# Mutations in a minibinder against a DUF370 domain-containing protein

An exposed strand edge poses two chemical problems at once: its backbone needs hydrogen-bond partners, and the nonpolar side chains around it need shelter from water. The target here, a DUF370 domain-containing protein from Bacillales, presents such an edge between helices that carry both hydrophobic and charged residues.

Target sequence: MFLHLGEDIVLQTKEIVAIIDSNLAEESEILKEFIDVNNKKNNIVHISDGTVKSIVVTENKVYFSPLTAVTLKRRSQYIYELEMVSE

Starting binder, 64 residues: MSEEEKKYAEIGKKFVEDVLKKAKEKKLEFVPTDNYSIEELKKPKPLKKFAIEMGKIYLKALNN

The predicted pose of the binder on its target:
Amino acid sequence: MFLHLGEDIVLQTKEIVAIIDSNLAEESEILKEFIDVNNKKNNIVHISDGTVKSIVVTENKVYFSPLTAVTLKRRSQYIYELEMVSE
Amino acid sequence: MSEEEKKYAEIGKKFVEDVLKKAKEKKLEFVPTDNYSIEELKKPKPLKKFAIEMGKIYLKALNN
């Protein structure tokens, strides 16, 4: 199942570790450091030139998405609920 | 638990606790979306696995 992060970027939902409101980077020093370290390693993918509203963390890359964390959470809940129906 | 997993867990725990605390205080979203239900998120066990995963990602970025 795929989650559209904006523009042409689509991830498999199983790749996503966390979805973080971009404003948290201004509130949390440890998140700010995490972003900075990934930026120095060229691991950050800017999905668009516009305002970054959410930060999507995967195992290998960090995506800056123009979609809100609420929007992405809502989209992923369909997939999240399907995974709750486990055998 | 291996020594590297303990290191991942320590760093990841600090990350998750701080970001989650700030998210609650500021009414901002922090969503660990990897295979967790709302009830599982309330339990310490799911947060421990998530913390280890975040710590691993953090340390990978530091080391290359």
């Amino acid at each position: 199942m795929f989650l559209h992060l904006g523009e042409d970027i689509v991830l498999q939902t199983k790749e996503i570790v966390a979805i973080i409101d971009s404003n948290l980077a201004e509130e949390s020093e440890i998140l700010k450091e995490f972003i900075d370290v990934n930026n120095k390693k060229n691991n950050i993918v800017h999905i668009s030139d516009g305002t970054v509203k959410s930060i999507v963390v995967t195992e290998n890359k960090v995506y800056f998405s123009p979609l809100t964390a609420v929007t992405l959470k809502r989209r992923s809940q369909y997939i999240y609920e399907l995974e709750m129906v486990s055998e | 638990m291996s020594e590297e997993e303990k290191k991942y867990a320590e760093i990841g725990k600090k990350f998750v606790e701080d970001v989650l605390k700030k998210a609650k205080e500021k009414k901002l979203e922090f969503v660990p979306t990897d295979n967790y239900s709302i009830e599982e998120l309330k339990k310490p066990k799911p947060l421990k696995k998530f913390a280890i995963e975040m710590g691993k990602i953090y340390l990978k970025a530091l080391n290359n």

Binder residues 29 to 33 form backbone hydrogen bonds with target Asp21, Ile19 and Val17. The binder's first helix lies against the target between Leu24 and Phe34, and its third helix covers target Val17, Phe34 and Val37. All structures and binding effects described here, however plausible, are computed rather than measured. Each candidate is made from, and compared with, the best sequence so far, called the working design.

## Y58F+K60R

In the binder's third helix, Tyr58 hydrogen-bonds to target Glu33 and rests against Phe34, while binder Lys60 only grazes target Glu59 and Asn60. The pair is predicted to be neutral and is not kept. Phe58 gives up the hydrogen bond but adds target Ile30 and Val37, and Arg60 forms a salt bridge with target Glu59. Gains and losses may cancel.

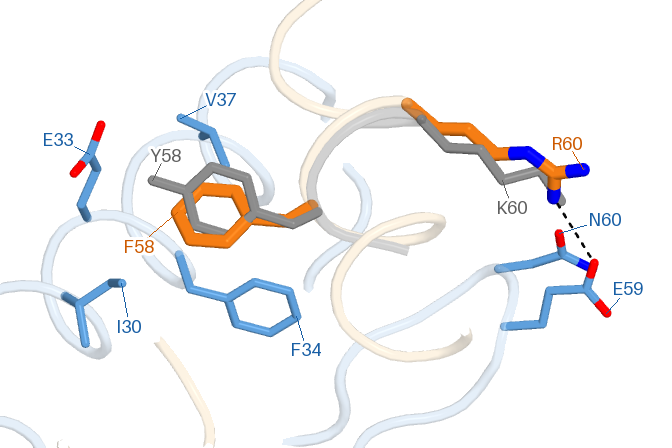
Y58F+K60R near target Ile30, Glu33, Phe34, Val37 and Glu59, with old side chains gray, new ones orange and target residues blue. Throughout, dashed lines are the polar contacts of just the one model drawn; a bond that most other predictions lack is treated as absent in the text.

## E29I

Binder Glu29, just before the strand, pairs its backbone with target Asp21, contacts Ala69 and Val70, and forms a salt bridge with Lys73. The candidate ranks lower and is dropped. The binder shifts, placing Ile29 against target Leu24 and Leu82 and rearranging the backbone hydrogen bonds. Glutamate may help hold the strand in register.

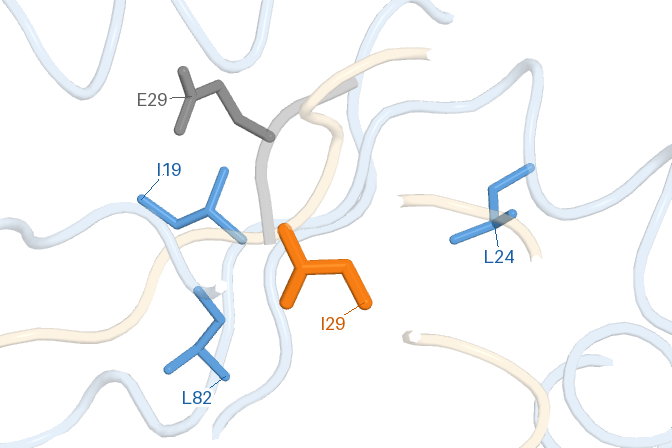
E29I with target Ile19, Leu24 and Leu82, the old binder overlaid on the new pose.

## D34E+A61I

Binder loop residue Asp34 scarcely reaches target Val17, and Ala61, in the third helix, touches target Val37. The candidate scores about level with the working design, which stays. Glu34 remains peripheral, while Ile61 adds target Asn38, Lys41 and Asn43. Contacts lost by binder Met54 and Lys56 may offset that gain.

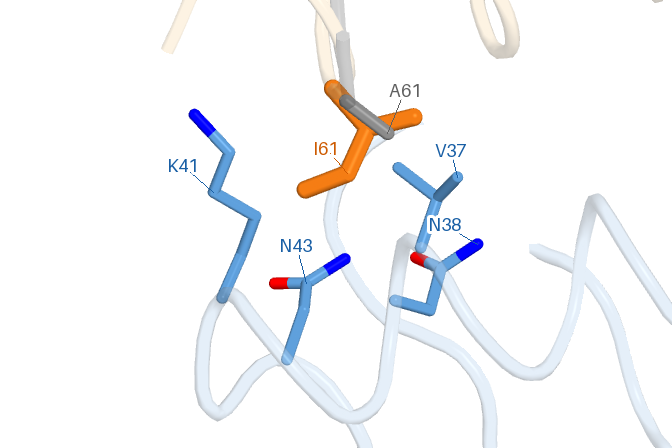
A61I with target Val37, Asn38, Lys41 and Asn43.

## E29P+F50D

These mutations replace binder Glu29, the backbone partner of target Asp21, and Phe50, which covers target Val17 and Ala18 from the third helix. Together they are predicted to be strongly deleterious and are discarded. No reliable binding geometry emerges. Proline lacks a backbone amide hydrogen and aspartate brings charge to a nonpolar patch, so either could be responsible.

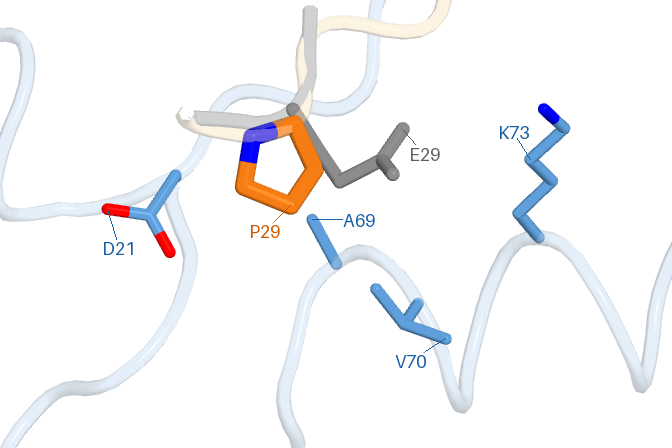
E29P with target Asp21, Ala69, Val70 and Lys73.

## F30M+A61E

Phe30, on the binder strand, sits against target Ile20, and binder Ala61 against target Val37. This candidate scores far below the working design and is set aside. Its placement on the target is uncertain. Losing a rigid ring or putting a charge beside valine could each be costly, but the effects cannot be separated.

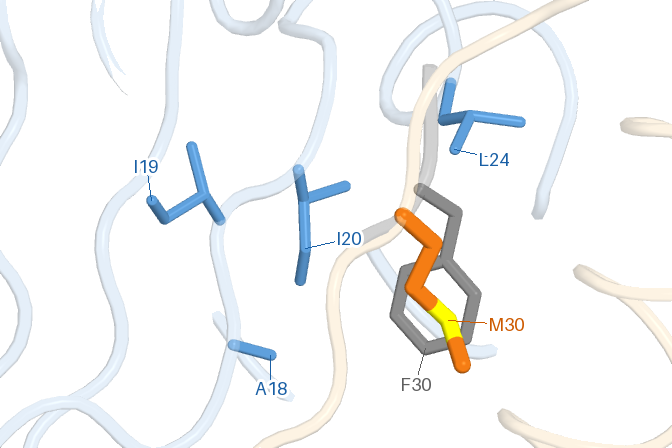
F30M with target Ala18, Ile19, Ile20 and Leu24.

## D34K

Binder Asp34 lies in the loop after the strand, in marginal contact with target Val17. Lysine is predicted to be beneficial and enters the working design. It only brushes target Lys14, Ile16, Val17 and Glu59. Elsewhere, binder Phe30 gains target Ala18 while several other contacts disappear. The contacts offer no clear explanation, although a positive charge may be better suited to the vicinity of target Glu59.

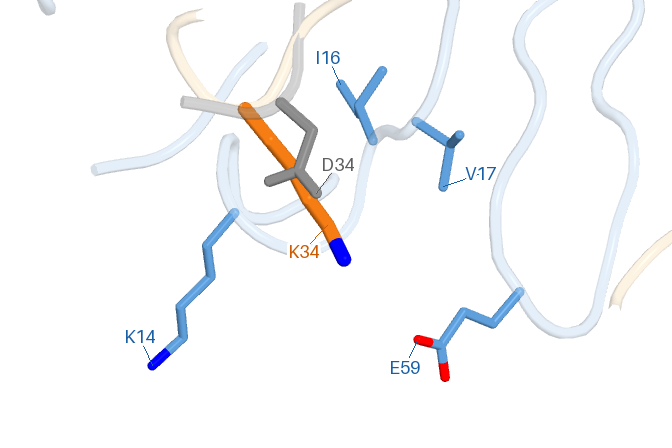
D34K with target Lys14, Ile16, Val17 and Glu59.

## A61L

Binder Ala61 now makes only glancing contact with target Val37, Asn38 and Lys41. The leucine variant is predicted to bind more weakly, so alanine stays. Leu61 reaches target Phe34 and Asn38, but binder Ile57 loses target Val57. Leucine's shape may disturb the packing one helical turn away.

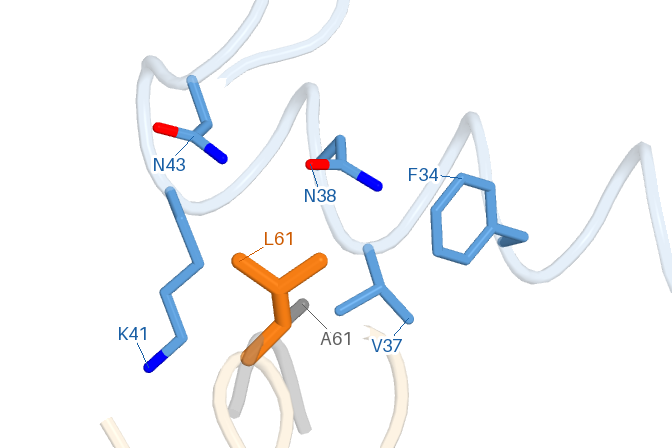
A61L with target Phe34, Val37, Asn38 and Lys41.

## K26F

At the end of the binder's first helix, Lys26 lies along target Glu27 and forms a salt bridge with it. The mutation is predicted to be neutral and is not adopted. Phe26 keeps the contact without the charge pair, suggesting that this salt bridge is replaceable.

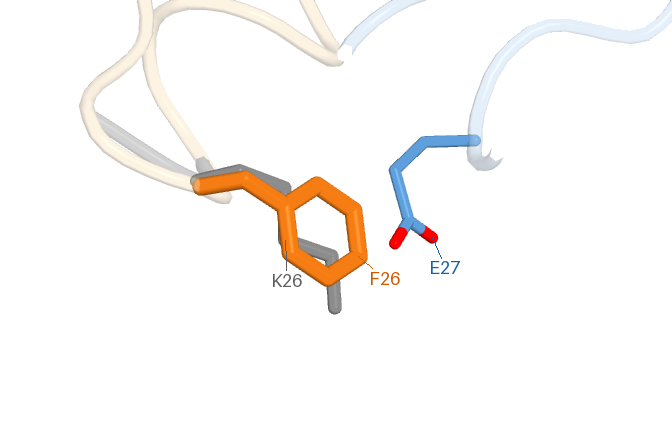
K26F with target Glu27.

## T33F

Binder Thr33, just past the strand, hydrogen-bonds to the backbone of target Ile16 and Val17 and touches Ile16 and Ile19. With phenylalanine the binder is predicted to bind more tightly, and the mutation is carried forward. Phe33 retains the main-chain bond to target Val17 and contacts Ile16, Val17, Ile19 and Ser76. Covering this largely nonpolar surface probably outweighs the loss of the hydroxyl.

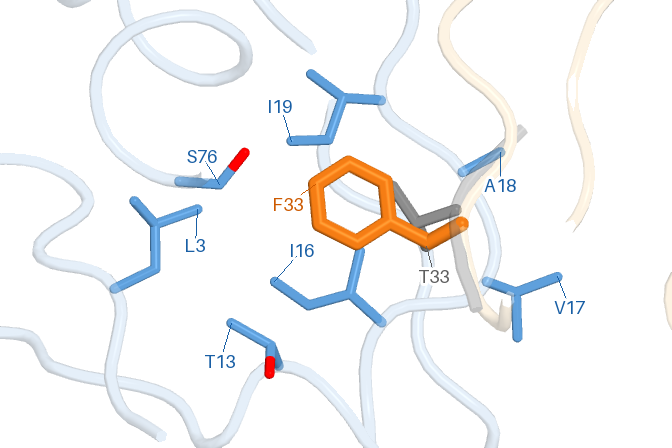
T33F with target Leu3, Ile16, Val17, Ile19 and Ser76.

## K26E+F33I

Binder Lys26 pairs with target Glu27, and binder Phe33 spans target Ile16, Val17, Ile19 and Ser76. The double mutant ranks lower and is rejected. Glu26 places like charges together, while Ile33 no longer packs against target Val17 or Ser76, though its backbone bond survives. Repulsion and reduced coverage may both contribute.

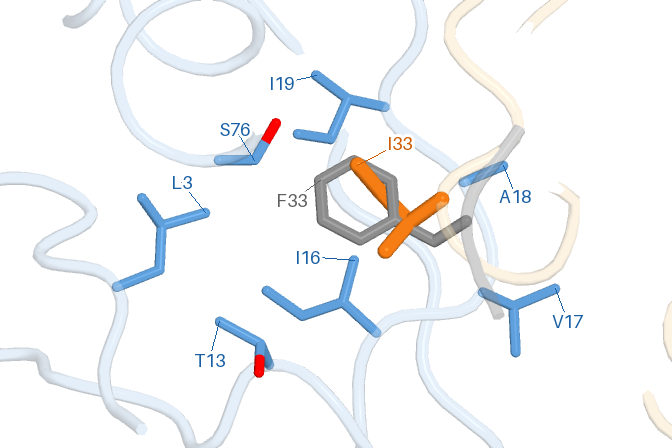
F33I with target Ile16, Val17, Ile19 and Ser76.

## V31I

Val31, on the binder strand, pairs its backbone with target Ile19 and contacts both Ile19 and Lys73. Isoleucine ranks about the same, and valine is retained. Ile31 keeps the backbone bond but exchanges packing against target Ile19 for Ala69, apparently an even trade.

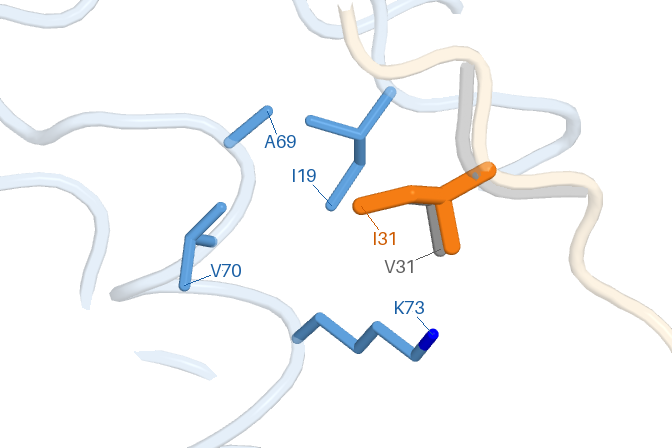
V31I with target Ile19, Ala69, Val70 and Lys73.

## F50S+I57L

In the binder's third helix, Phe50 contacts target Val17, and Ile57 contacts target Val17, Phe34, Val57 and Glu59. The candidate is predicted to bind far more weakly and is discarded. Ser50 hardly reaches target Val17 and Leu57 loses target Val57, although binder Lys34 gains contacts. Both candidates with a polar residue at position 50 fare very poorly, which suggests a need for hydrophobic bulk, but neither isolates that change.

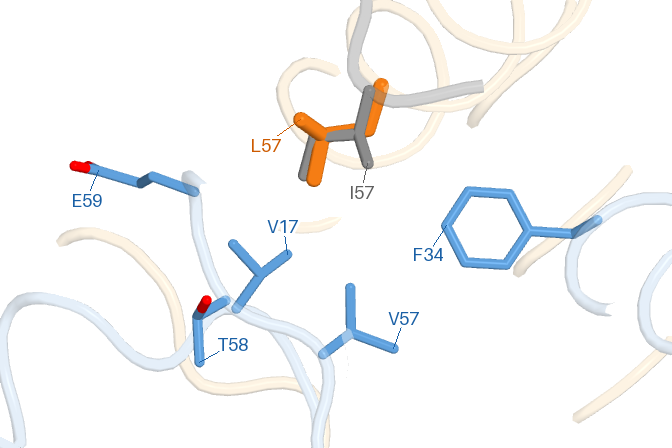
I57L with target Val17, Phe34, Val57 and Glu59.

## K24E+Y58F

Lys24, in the binder's first helix, has no persistent target contact, whereas binder Tyr58 touches target Ile30 and Phe34 and hydrogen-bonds to Glu33. The pair scores above the working design, and both mutations are adopted. Glu24 also stays clear of the target, and Phe58 lies against target Ile30, Glu33, Phe34 and Val37. A plain ring may suit this mostly hydrophobic face. However, Y58F+K60R is neutral in the starting sequence, so Glu24 or the intervening mutations may matter too.

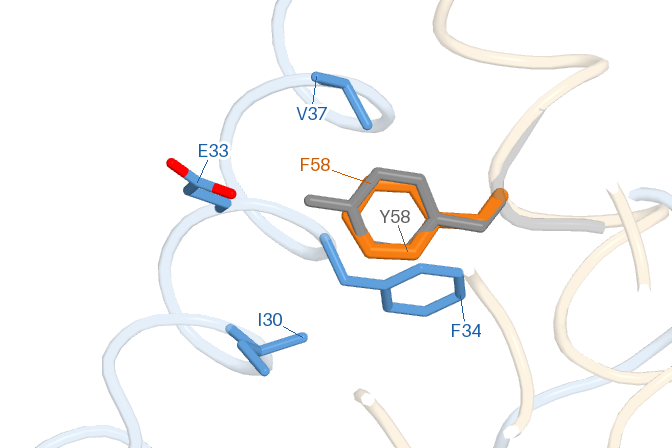
Y58F with target Ile30, Glu33, Phe34 and Val37.

## V31M

Binder Val31 still rests against target Ile19 and Lys73. Methionine is predicted to be deleterious and is not kept. Met31 has the same partners, but binder Glu29 loses target Val70. A flexible, unbranched side chain may support the strand less well than a β-branched one.

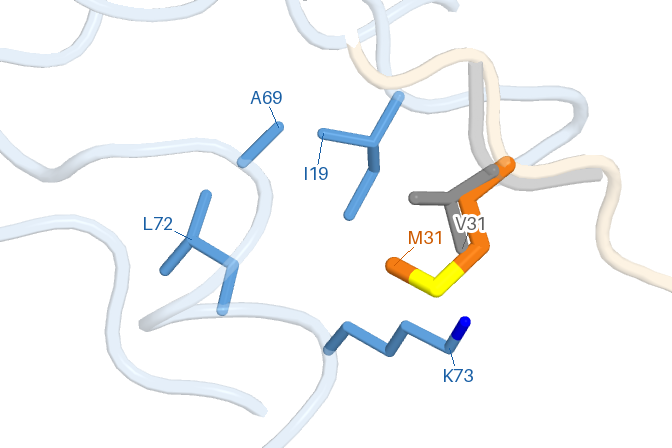
V31M with target Ile19, Ala69, Leu72 and Lys73.

## V31I in the K24E+Y58F background

Isoleucine again replaces binder Val31, the neighbor of target Ile19 and Lys73. The predicted effect is neutral, leaving the working design unchanged. As before, Ile31 packs against target Ala69 and Lys73 and preserves the strand pairing, so the extra carbon seems merely tolerated.

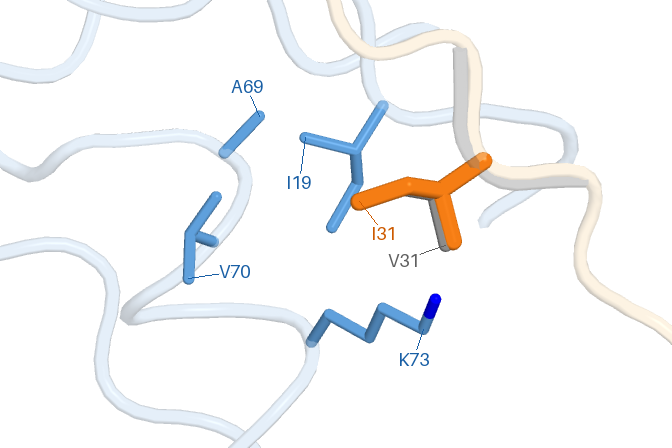
V31I beside target Ile19, Ala69, Val70 and Lys73.

## V31I+I38P

This candidate alters binder Val31, beside target Ile19 and Lys73, and binder Ile38, a second-helix residue with no stable target contact. It ranks lower and is dropped. Ile31 touches target Ile19, Ala69 and Lys73, and Pro38 stays off the interface. Because V31I alone is neutral here, proline is the likely cause, perhaps by disturbing the binder's own fold.

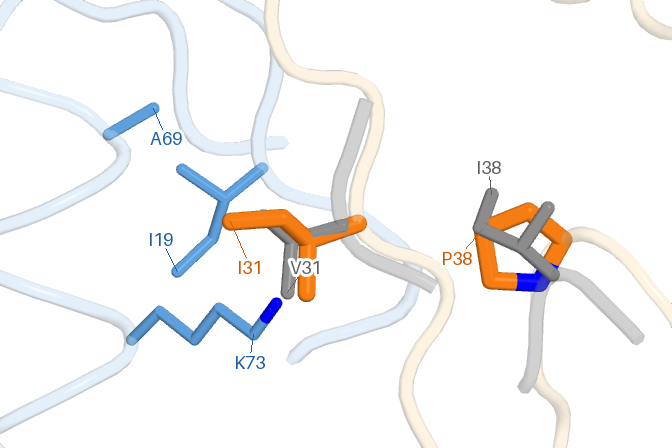
V31I+I38P with target Ile19, Ala69 and Lys73.

## K60H

Lys60, in the binder's third helix, skims target Glu59 and Asn60. Histidine scores about the same and is not carried forward. His60 makes no lasting target contact, consistent with a position that contributes little.

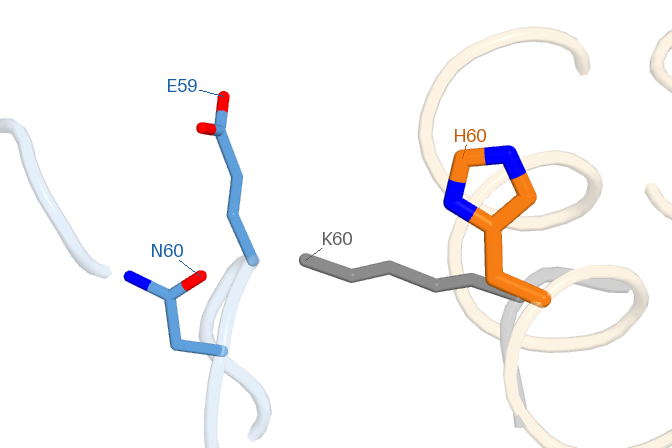
K60H with target Glu59 and Asn60.

## F33Q

Binder Phe33 now covers target Leu3, Ile16, Val17, Ile19 and Ser76. With glutamine the candidate ranks far lower, so phenylalanine stays. Gln33 keeps the backbone bond but loses target Leu3, Ile19 and Ser76, and binder Phe15 and Met54 each lose a contact. A flexible polar amide is probably a poor cover for this hydrophobic patch.

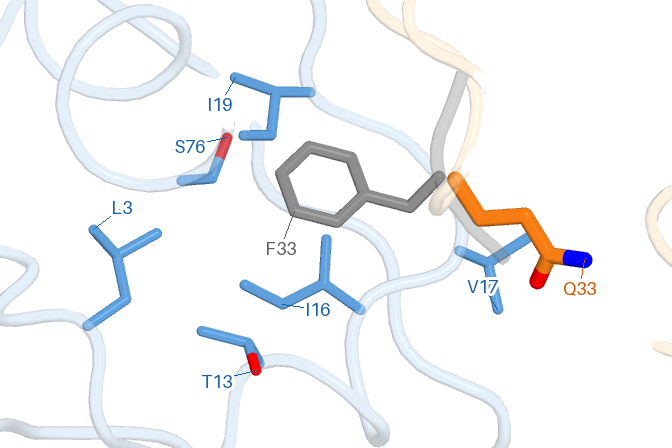
F33Q with target Leu3, Ile16, Val17, Ile19 and Ser76.

## K34P

Binder loop residue Lys34 leans on target Ile16. The proline variant is predicted to bind more weakly and is rejected. Pro34 has no consistent target contact and binder Phe15 loses target Ile20, although binder Tyr36, Glu53 and Met54 gain contacts. The cost may come from removing the positive charge or constraining the loop.

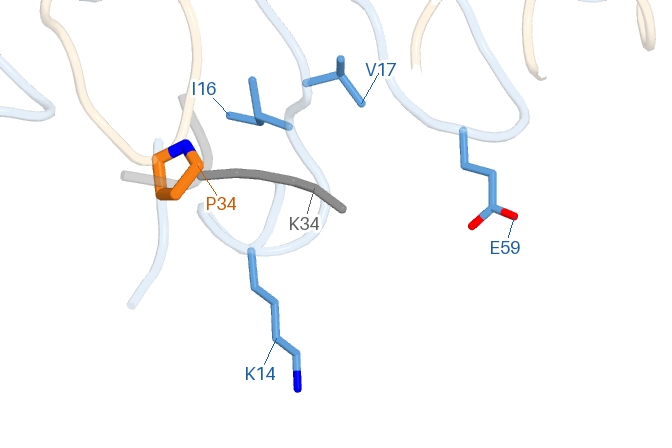
K34P with target Lys14, Ile16, Val17 and Glu59.

## K24E+T33F+D34K+Y58F

The best design overall carries these four mutations. It ranks far higher than the starting binder, and its interface is predicted with confidence.

Final sequence: MSEEEKKYAEIGKKFVEDVLKKAEEKKLEFVPFKNYSIEELKKPKPLKKFAIEMGKIFLKALNN

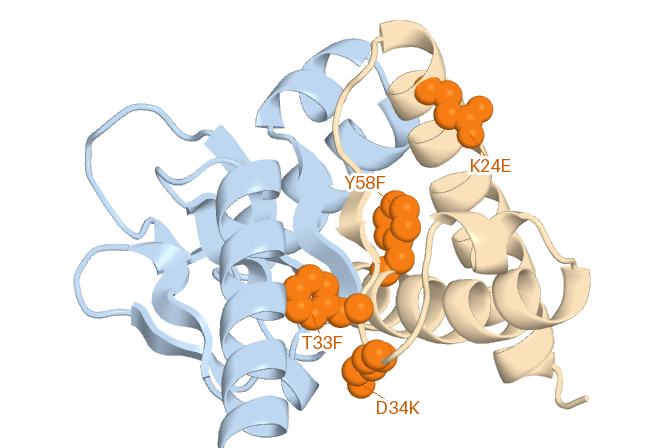
The final complex, with the target pale blue, the binder pale orange and side chains that differ from the start as orange spheres.

The predictions favor a binder that pairs its backbone with target Val17, Ile19 and Asp21 and surrounds that pairing with hydrophobic side chains. The clearest preference is for phenylalanine at binder position 33, over target Leu3, Ile16 and Ile19. Nearby in the binder, position 31 favors β-branched valine or isoleucine over methionine, position 29 favors glutamate over isoleucine, and position 34 favors lysine over aspartate or proline.

Binder Phe30, Phe50, Ile57 and Phe58 supply nonpolar bulk against the target strand and the helix bearing target Ile30 and Phe34, although the evidence for each comes from paired mutations. Binder Phe15 and Met54 share this surface but are untested. At the rim, neither the candidate that removes a salt bridge with Phe26 nor the one that adds one with Arg60 changes the ranking appreciably.

The predictions argue against glutamine at binder position 33, leucine in place of the small Ala61, and proline at 34 or 38. Less certainly, they also disfavor proline at 29, methionine at 30, polar residues at 50, and acidic side chains facing target Glu27 or Val37.